# Editing a minibinder against a Caulobacter MutT/nudix family protein

The target is a MutT/nudix family protein from Caulobacter.

Target sequence: MTEEAQRPRVGCGAAILDAQGRLLLVKRVKAPEADHWGVPGGKLDWGEAARTCAEREIHEELGVRITAGRVLAVTDMVADDYHWVAITYAVESFEGEPLIQEAHALHEWGWFALDALPSPLTAATRDAVAALGAMLPLP

Starting binder: SEEERRALLRALEKSYFYVILKSNQLRAKLAKSDELSPEELEEYRRELEIYQKQFEIVNKAIKKVEASQ

Co-folded model of the target and the binder:
Amino acid sequence: MTEEAQRPRVGCGAAILDAQGRLLLVKRVKAPEADHWGVPGGKLDWGEAARTCAEREIHEELGVRITAGRVLAVTDMVADDYHWVAITYAVESFEGEPLIQEAHALHEWGWFALDALPSPLTAATRDAVAALGAMLPLP
Amino acid sequence: SEEERRALLRALEKSYFYVILKSNQLRAKLAKSDELSPEELEEYRRELEIYQKQFEIVNKAIKKVEASQ
């Protein structure tokens, strides 16, 4: 029968910026990286495009509808007991005000300036922030 | 040259994010339409359309530069 246990999983998330250039972060409940702050997102479903996954997960978690844009980062997350590849998209636009709709998955959320980010961050979020820092206009 | 292409791509990517931020600023103003005069509402909508057109141009330019590799 099929093999299961040691397959990589794909996470899909997005870096949402508000009018002030602050990044939307959520404090995670679930492993891997429980209690870390990270960009919202979740697990890729079978038969789903990664871009669609990011948009779906963020809507499910926060009630926000995004238009995902370019890939900001692809992050390998490898340890003895997990293997994830996280794809983080830029967000071209979004609609709605964030409201936690999956309290079992998220402790809280916030808008954070890129020079005043909370700790600790997920690996995918560190990569996304590095990419944003290289591309954002300076004040 | 390779250096020139990478510099152009980086500049275009900065423009990509600049237009995103400006568009988000205008959307935030439009979301508070109750606080806007009819003239302000029309002006912000027009500005947003201009940035949306610029966004399409920047995206096409990025794709052309990436495809030239």

Every structure here is predicted, and every binding outcome is computed from those structures rather than measured.

## Step 1: R10M and L21N

Making R10M and L21N in the binder's first helix is expected to hurt badly. In the starting design, R10 only grazes target A134, while L21 rests against target L17 and P137. The variant cannot be placed on the target with confidence. Putting a polar amide into that hydrophobic contact is the likelier cause, though the edits are not separated. The starting design remains the incumbent.

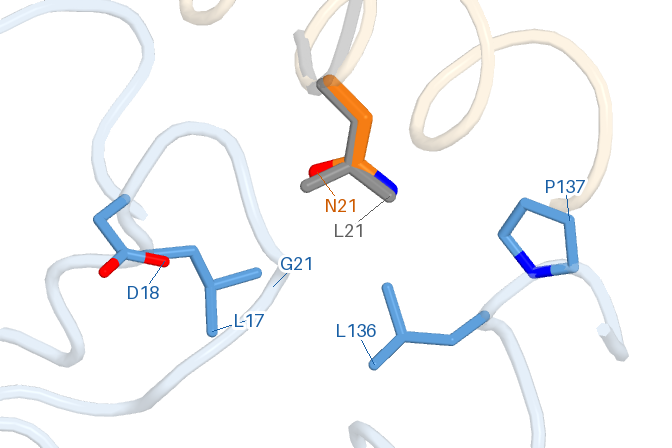
L21N, laid onto the earlier design's pose near target L17, L136 and P137, with the old side chain gray, the new one orange and target residues blue. Only one of the repeated predictions is pictured each time, with dashes for its possible hydrogen bonds; a bond that most other predictions lack is treated as absent in the text.

## Step 2: S23M and K63D

With S23M in helix 1 and K63D in helix 2, the design comes out ahead in the prediction. Neither original residue has a steady target contact. Now D63 forms a salt bridge with target R70, and M23 brushes target E92. Replacing a positive charge with a negative one beside an arginine plausibly explains the gain.

Elsewhere, binder E13 gives up its bridge to R70, the backbone of binder N59 hydrogen bonds to that arginine, binder R27 bonds to the target's E92 backbone, and binder L21 reaches target L136. Both edits carry forward.

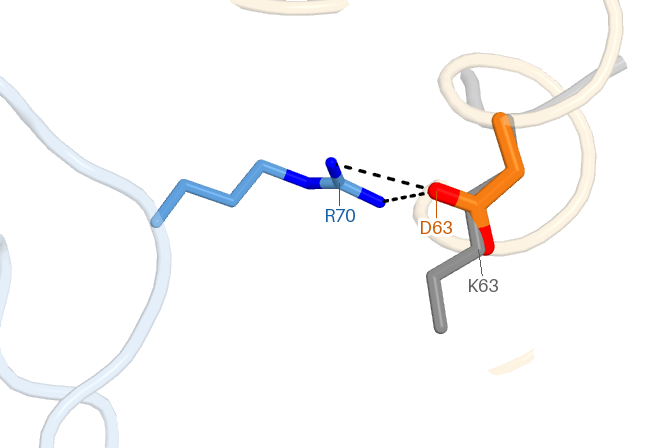
K63D with target R70.

## Step 3: K14L and I20V

The helix 1 pair K14L and I20V is predicted to destabilize the complex severely. In the incumbent, K14 lies against target M135 and I20 against target E92. Both replacements are shorter and may fit those surfaces poorly, but with no reliable pose for the variant, the contacts cannot settle the cause. Neither edit is kept.

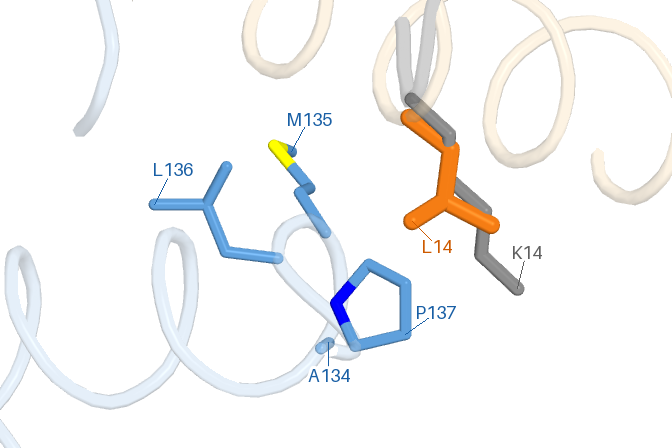
K14L beside target A134, M135, L136 and P137.

## Step 4: N24V and I62Q

A design carrying N24V and I62Q is expected to be a weaker binder. On helix 1, N24 hydrogen bonds to the backbone of target L17. Valine's side chain cannot do that, and sits against target D18 and A19 instead. Binder L21 also loses target L17 and L136, and binder R27 loses its backbone bond to target E92.

On helix 2, Q62 keeps the contact with target R70 and adds a hydrogen bond, so the damage probably lies around position 24. The incumbent stands.

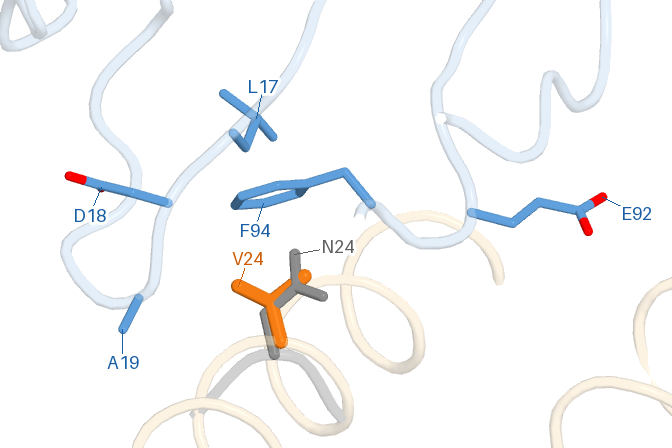
N24V among target L17, D18, A19, E92 and F94.

## Step 5: N59I and E66Q

Together, N59I and E66Q in helix 2 come out behind in the prediction. N59 hydrogen bonds to target R70, whereas I59 merely skims target E92. Neutralizing E66 reduces its salt bridge with R70 to a glancing contact. Binder D63 loses its bridge too, and although binder E13 regains one, that apparently does not make up for the disrupted polar network. Both edits are dropped.

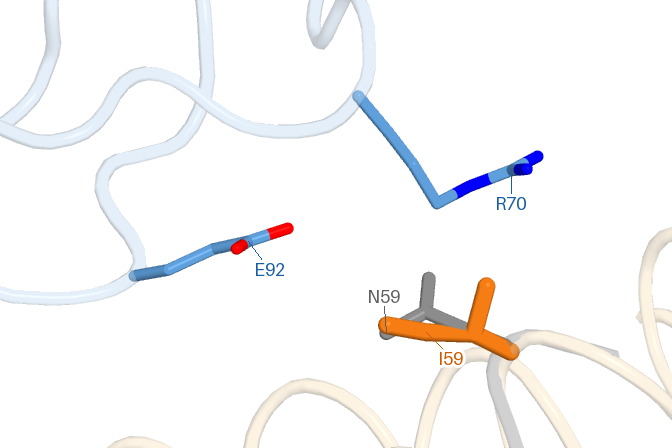
N59I with target R70 and E92.

## Step 6: R6Q and F17M

The helix 1 edits R6Q and F17M are expected to help. Position 6 has no steady target contact before or after. F17 covers a hydrophobic patch of target L72, A90, L132, M135 and L136, of which M17 retains L132, M135 and L136. Flexible methionine may settle there more comfortably than a rigid ring, but the contacts alone do not explain the gain, and R6Q may contribute. This becomes the incumbent.

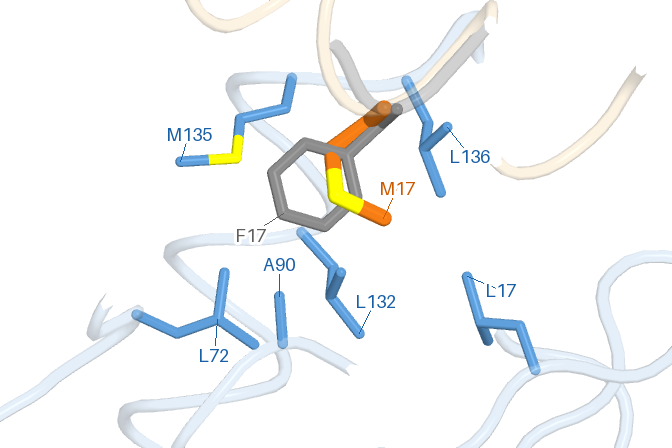
F17M against target L72, A90, L132, M135 and L136.

## Step 7: Y18Q and I62L

Combining Y18Q with I62L is predicted to stabilize the complex. On helix 1, Y18 has no lasting target contact, while Q18 lies against target P137. On helix 2, leucine leans on target R70 just as isoleucine does. The added proline contact could be responsible, as could the greater tendency of both new residues to form helices. Both join the incumbent.

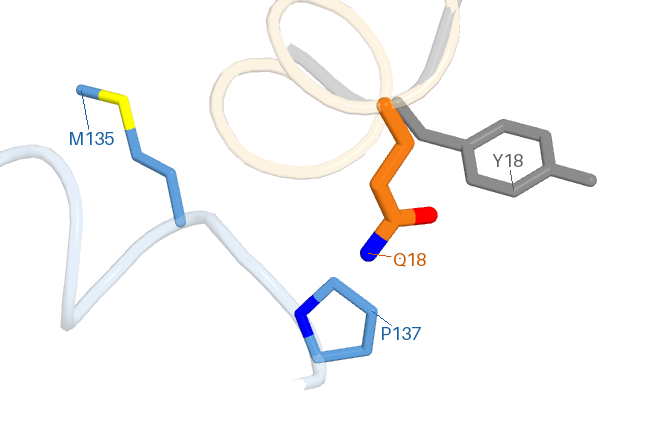
Y18Q near target M135 and P137.

## Step 8: F55K and L62A

The helix 2 edits F55K and L62A come out about level in the prediction. K55 preserves the phenylalanine's contact with target E92 and adds a salt bridge, and binder Y16 and N59 gain contacts with that glutamate too. However, the small A62 hardly reaches target R70, and binder Q25 loses its hydrogen bond to the target's A19 backbone. Gains and losses may cancel. The incumbent is unchanged.

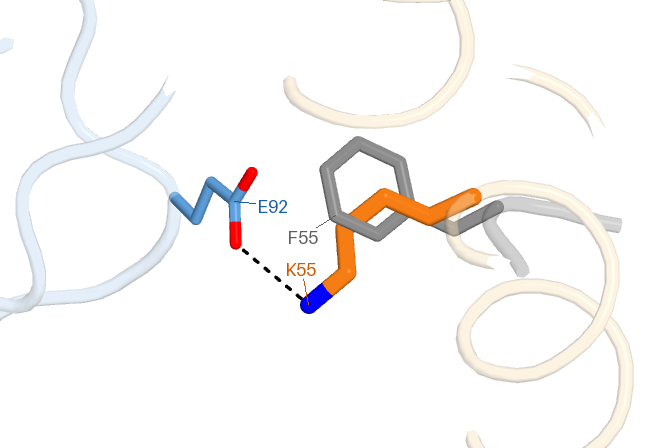
F55K with target E92.

## Step 9: L8I and I50E

Introducing L8I in helix 1 and I50E in helix 2 is expected to make little difference. Neither position holds a steady contact with the target in either design, which probably explains why even a new charge is tolerated. The edits are not carried forward.

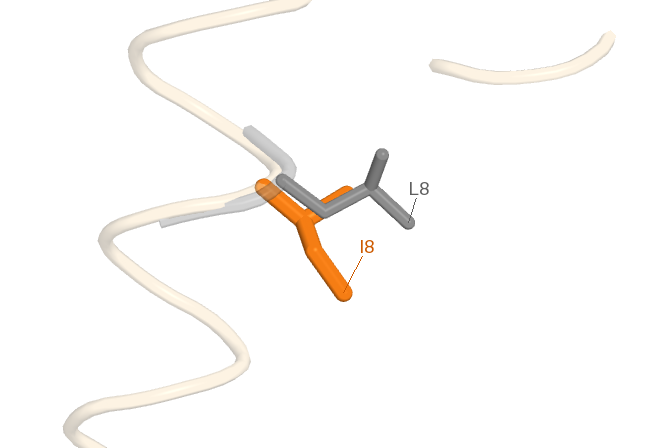
L8I, with no target residue close enough to draw.

## Step 10: E13N and F55K

With E13N and F55K, the design is expected to bind about as well as the incumbent. N13 keeps the glutamate's contact with target M135. K55 again forms a salt bridge with target E92, and binder Y16 and N59 again gain contacts there. Since L62 is intact this time, the result suggests that the extra bridge offers little over phenylalanine, perhaps because pairing charges costs them some hydration. The incumbent stays.

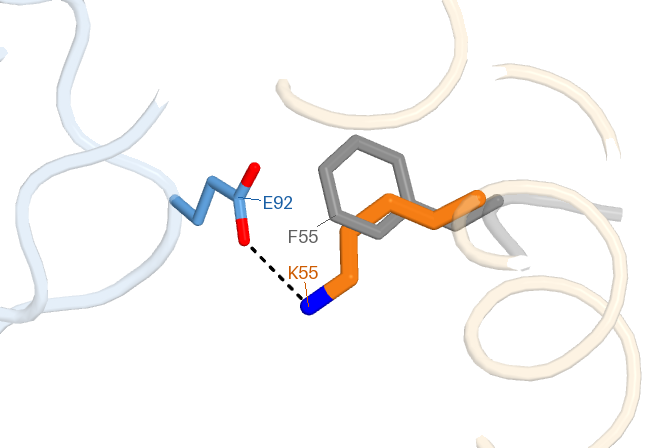
F55K beside target E92.

## Step 11: Q18Y and N59E

Q18Y paired with N59E is expected to hurt. Restoring tyrosine removes the contact with target P137. Meanwhile, E59 loses the asparagine's hydrogen bonds to target R70 and places a negative charge near target E92. Its longer side chain may be poorly placed to engage the arginine, leaving that repulsion uncompensated. Either edit could account for the decline, and neither is kept.

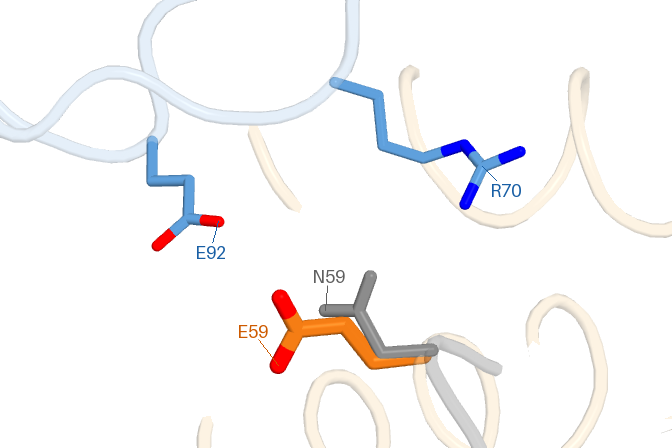
N59E with target R70 and E92.

## Step 12: Q18M and L62V

The prediction puts the variant with Q18M and L62V behind the incumbent. M18 still touches target P137 and V62 still touches target R70, but binder N59 loses a hydrogen bond to that arginine. Valine branches close to the backbone and is less suited to a helix, so it might disturb the local geometry, though the contacts give only a partial explanation. The incumbent holds.

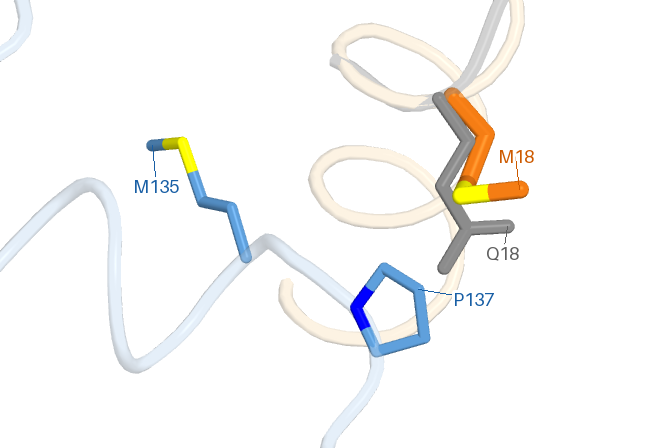
Q18M near target M135 and P137.

## Step 13: L21F and D63K

L21F and D63K are expected to give a much weaker binder. In the incumbent, L21 only lightly touches target D18, A19 and G21. The bulkier F21 presses against target A19, Q20 and G21, while binder N24 loses its bond to target L17 and binder M17 trades target L132 for A90. This suggests that helix 1 is nudged out of place.

On helix 2, the charge reversal removes D63's salt bridge with target R70. Binder N59 also loses a hydrogen bond there, as binder E13 picks up a bridge. Both edits are discarded.

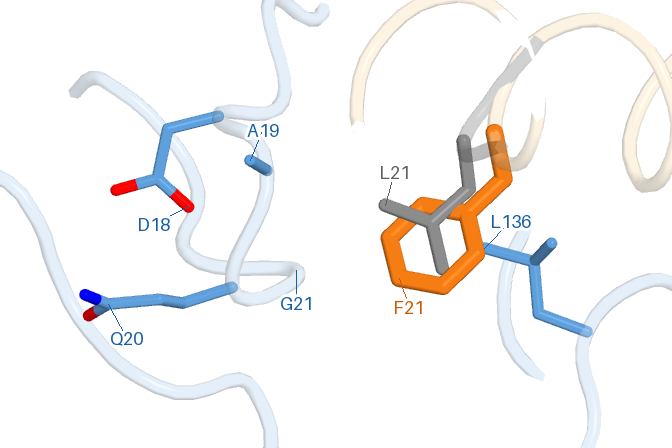
L21F among target D18, A19, Q20, G21 and L136.

## Step 14: M23H and D63Q

The combination of M23H and D63Q comes out far behind in the prediction. Like methionine, H23 only brushes the target, at E92 and now S93, but binder R27 loses its contacts with both. Neutral Q63 cannot form the salt bridge with target R70, and binder N59 again loses a hydrogen bond. New contacts from binder E13 to target R70 and from binder Y16 to target E92 seem poor compensation. D63 looks important, although it is never edited alone. The incumbent is retained.

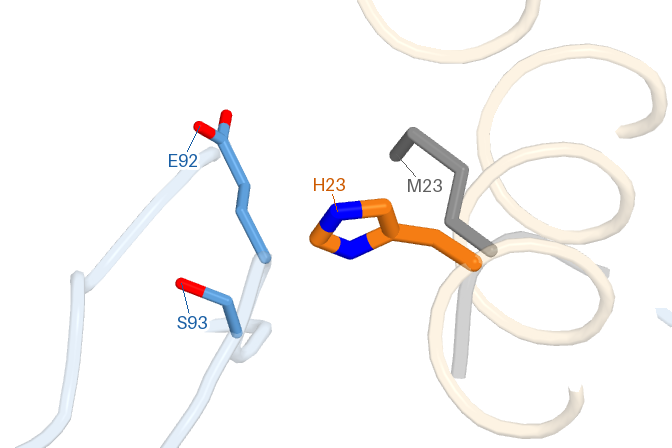
M23H beside target E92 and S93.

## Step 15: E13Q and N59D

E13Q with N59D is predicted to leave the stability of the complex about the same. Q13 maintains the contact with target M135. D59 keeps the hydrogen bond from its backbone to target R70 and forms a salt bridge with it, while sitting near the like charge of target E92. Aspartate matches asparagine in length, which may let it offset the repulsion in a way glutamate cannot. Neither edit is adopted.

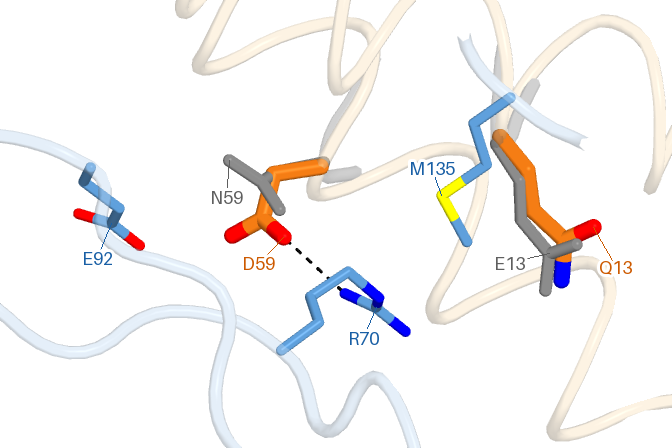
N59D and E13Q with target R70, E92 and M135.

## Step 16: L62R and E66L

In helix 2, L62R and E66L are predicted to destabilize the complex greatly. R62 still lies against target R70 but brings a positive charge to it, and L66 loses the glutamate's salt bridge. Binder D63's bridge and a hydrogen bond from binder N59 go too, although binder E13 pairs with the arginine again. Adding repulsion while removing attraction likely unravels this site. The incumbent remains.

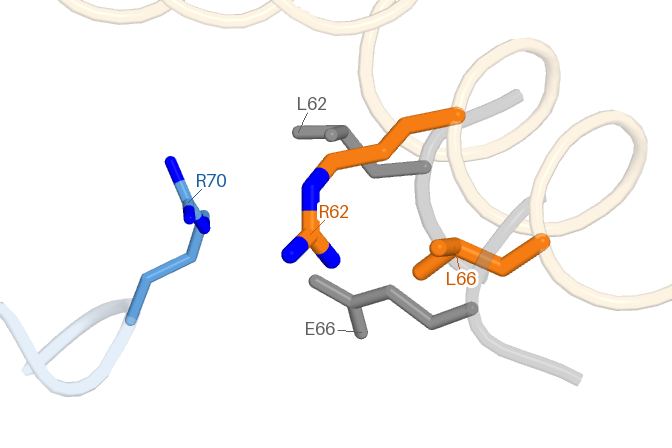
L62R and E66L around target R70.

## Step 17: K14W and Y16D

K14W and Y16D in helix 1 are expected to hurt a great deal. In the incumbent, K14 contacts target M135, while Y16 lies along target R70 and hydrogen bonds to both its backbone and target E92. The variant has no trustworthy pose. Aspartate lacks tyrosine's reach and would bring negative charge toward E92, and tryptophan may be too bulky, so either could be responsible. Both are left out.

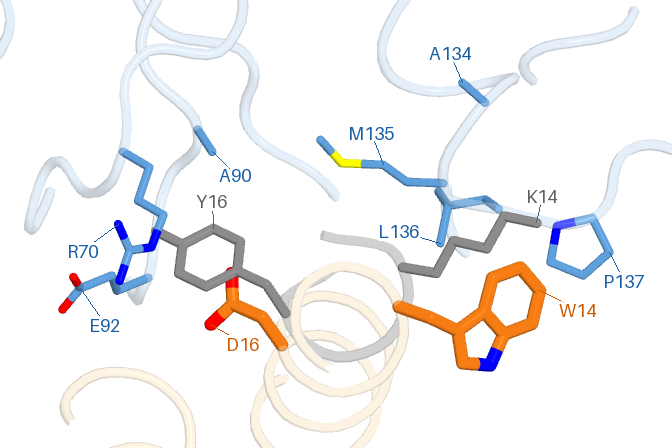
K14W and Y16D with target R70, A90, E92 and A134 through P137.

## The final design and what the predictions favor

The best design is the incumbent from step 7, carrying R6Q, F17M, Y18Q, S23M, I62L and K63D. It is expected to be a far stronger binder than the start, and its interface is predicted with confidence.

Final sequence: SEEERQALLRALEKSYMQVILKMNQLRAKLAKSDELSPEELEEYRRELEIYQKQFEIVNKALDKVEASQ

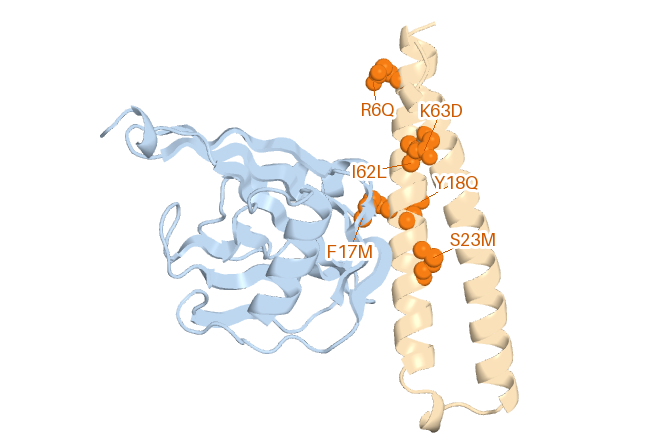
The final complex, with the target pale blue, the binder pale orange and the side chains that differ from the start as orange spheres.

The predictions favor surrounding target R70 with complementary side chains: acids at binder positions 63 and 66, a short asparagine or aspartate at 59, and an uncharged residue such as leucine at 62. Binder Y16 links that site to target E92, which binder I20 and F55 also flank. Lysine at 55 is tolerated without a clear gain.

Along helix 1, they favor methionine at 17 against target L132 and M135, lysine at 14 beside M135, glutamine at 18 against target P137, and leucine at 21. Polar side chains at binder positions 24, 25 and 27 supply hydrogen bonds to the target's backbone, while position 13 accepts either an acid or an amide.

Because the edits come in pairs, these preferences are inferences. With that caveat, the predictions argue against placing positive charge beside target R70, removing the helix 2 acids that pair with it, giving up the hydrogen bonds of binder Y16 or N24, or making binder position 21 polar or aromatic.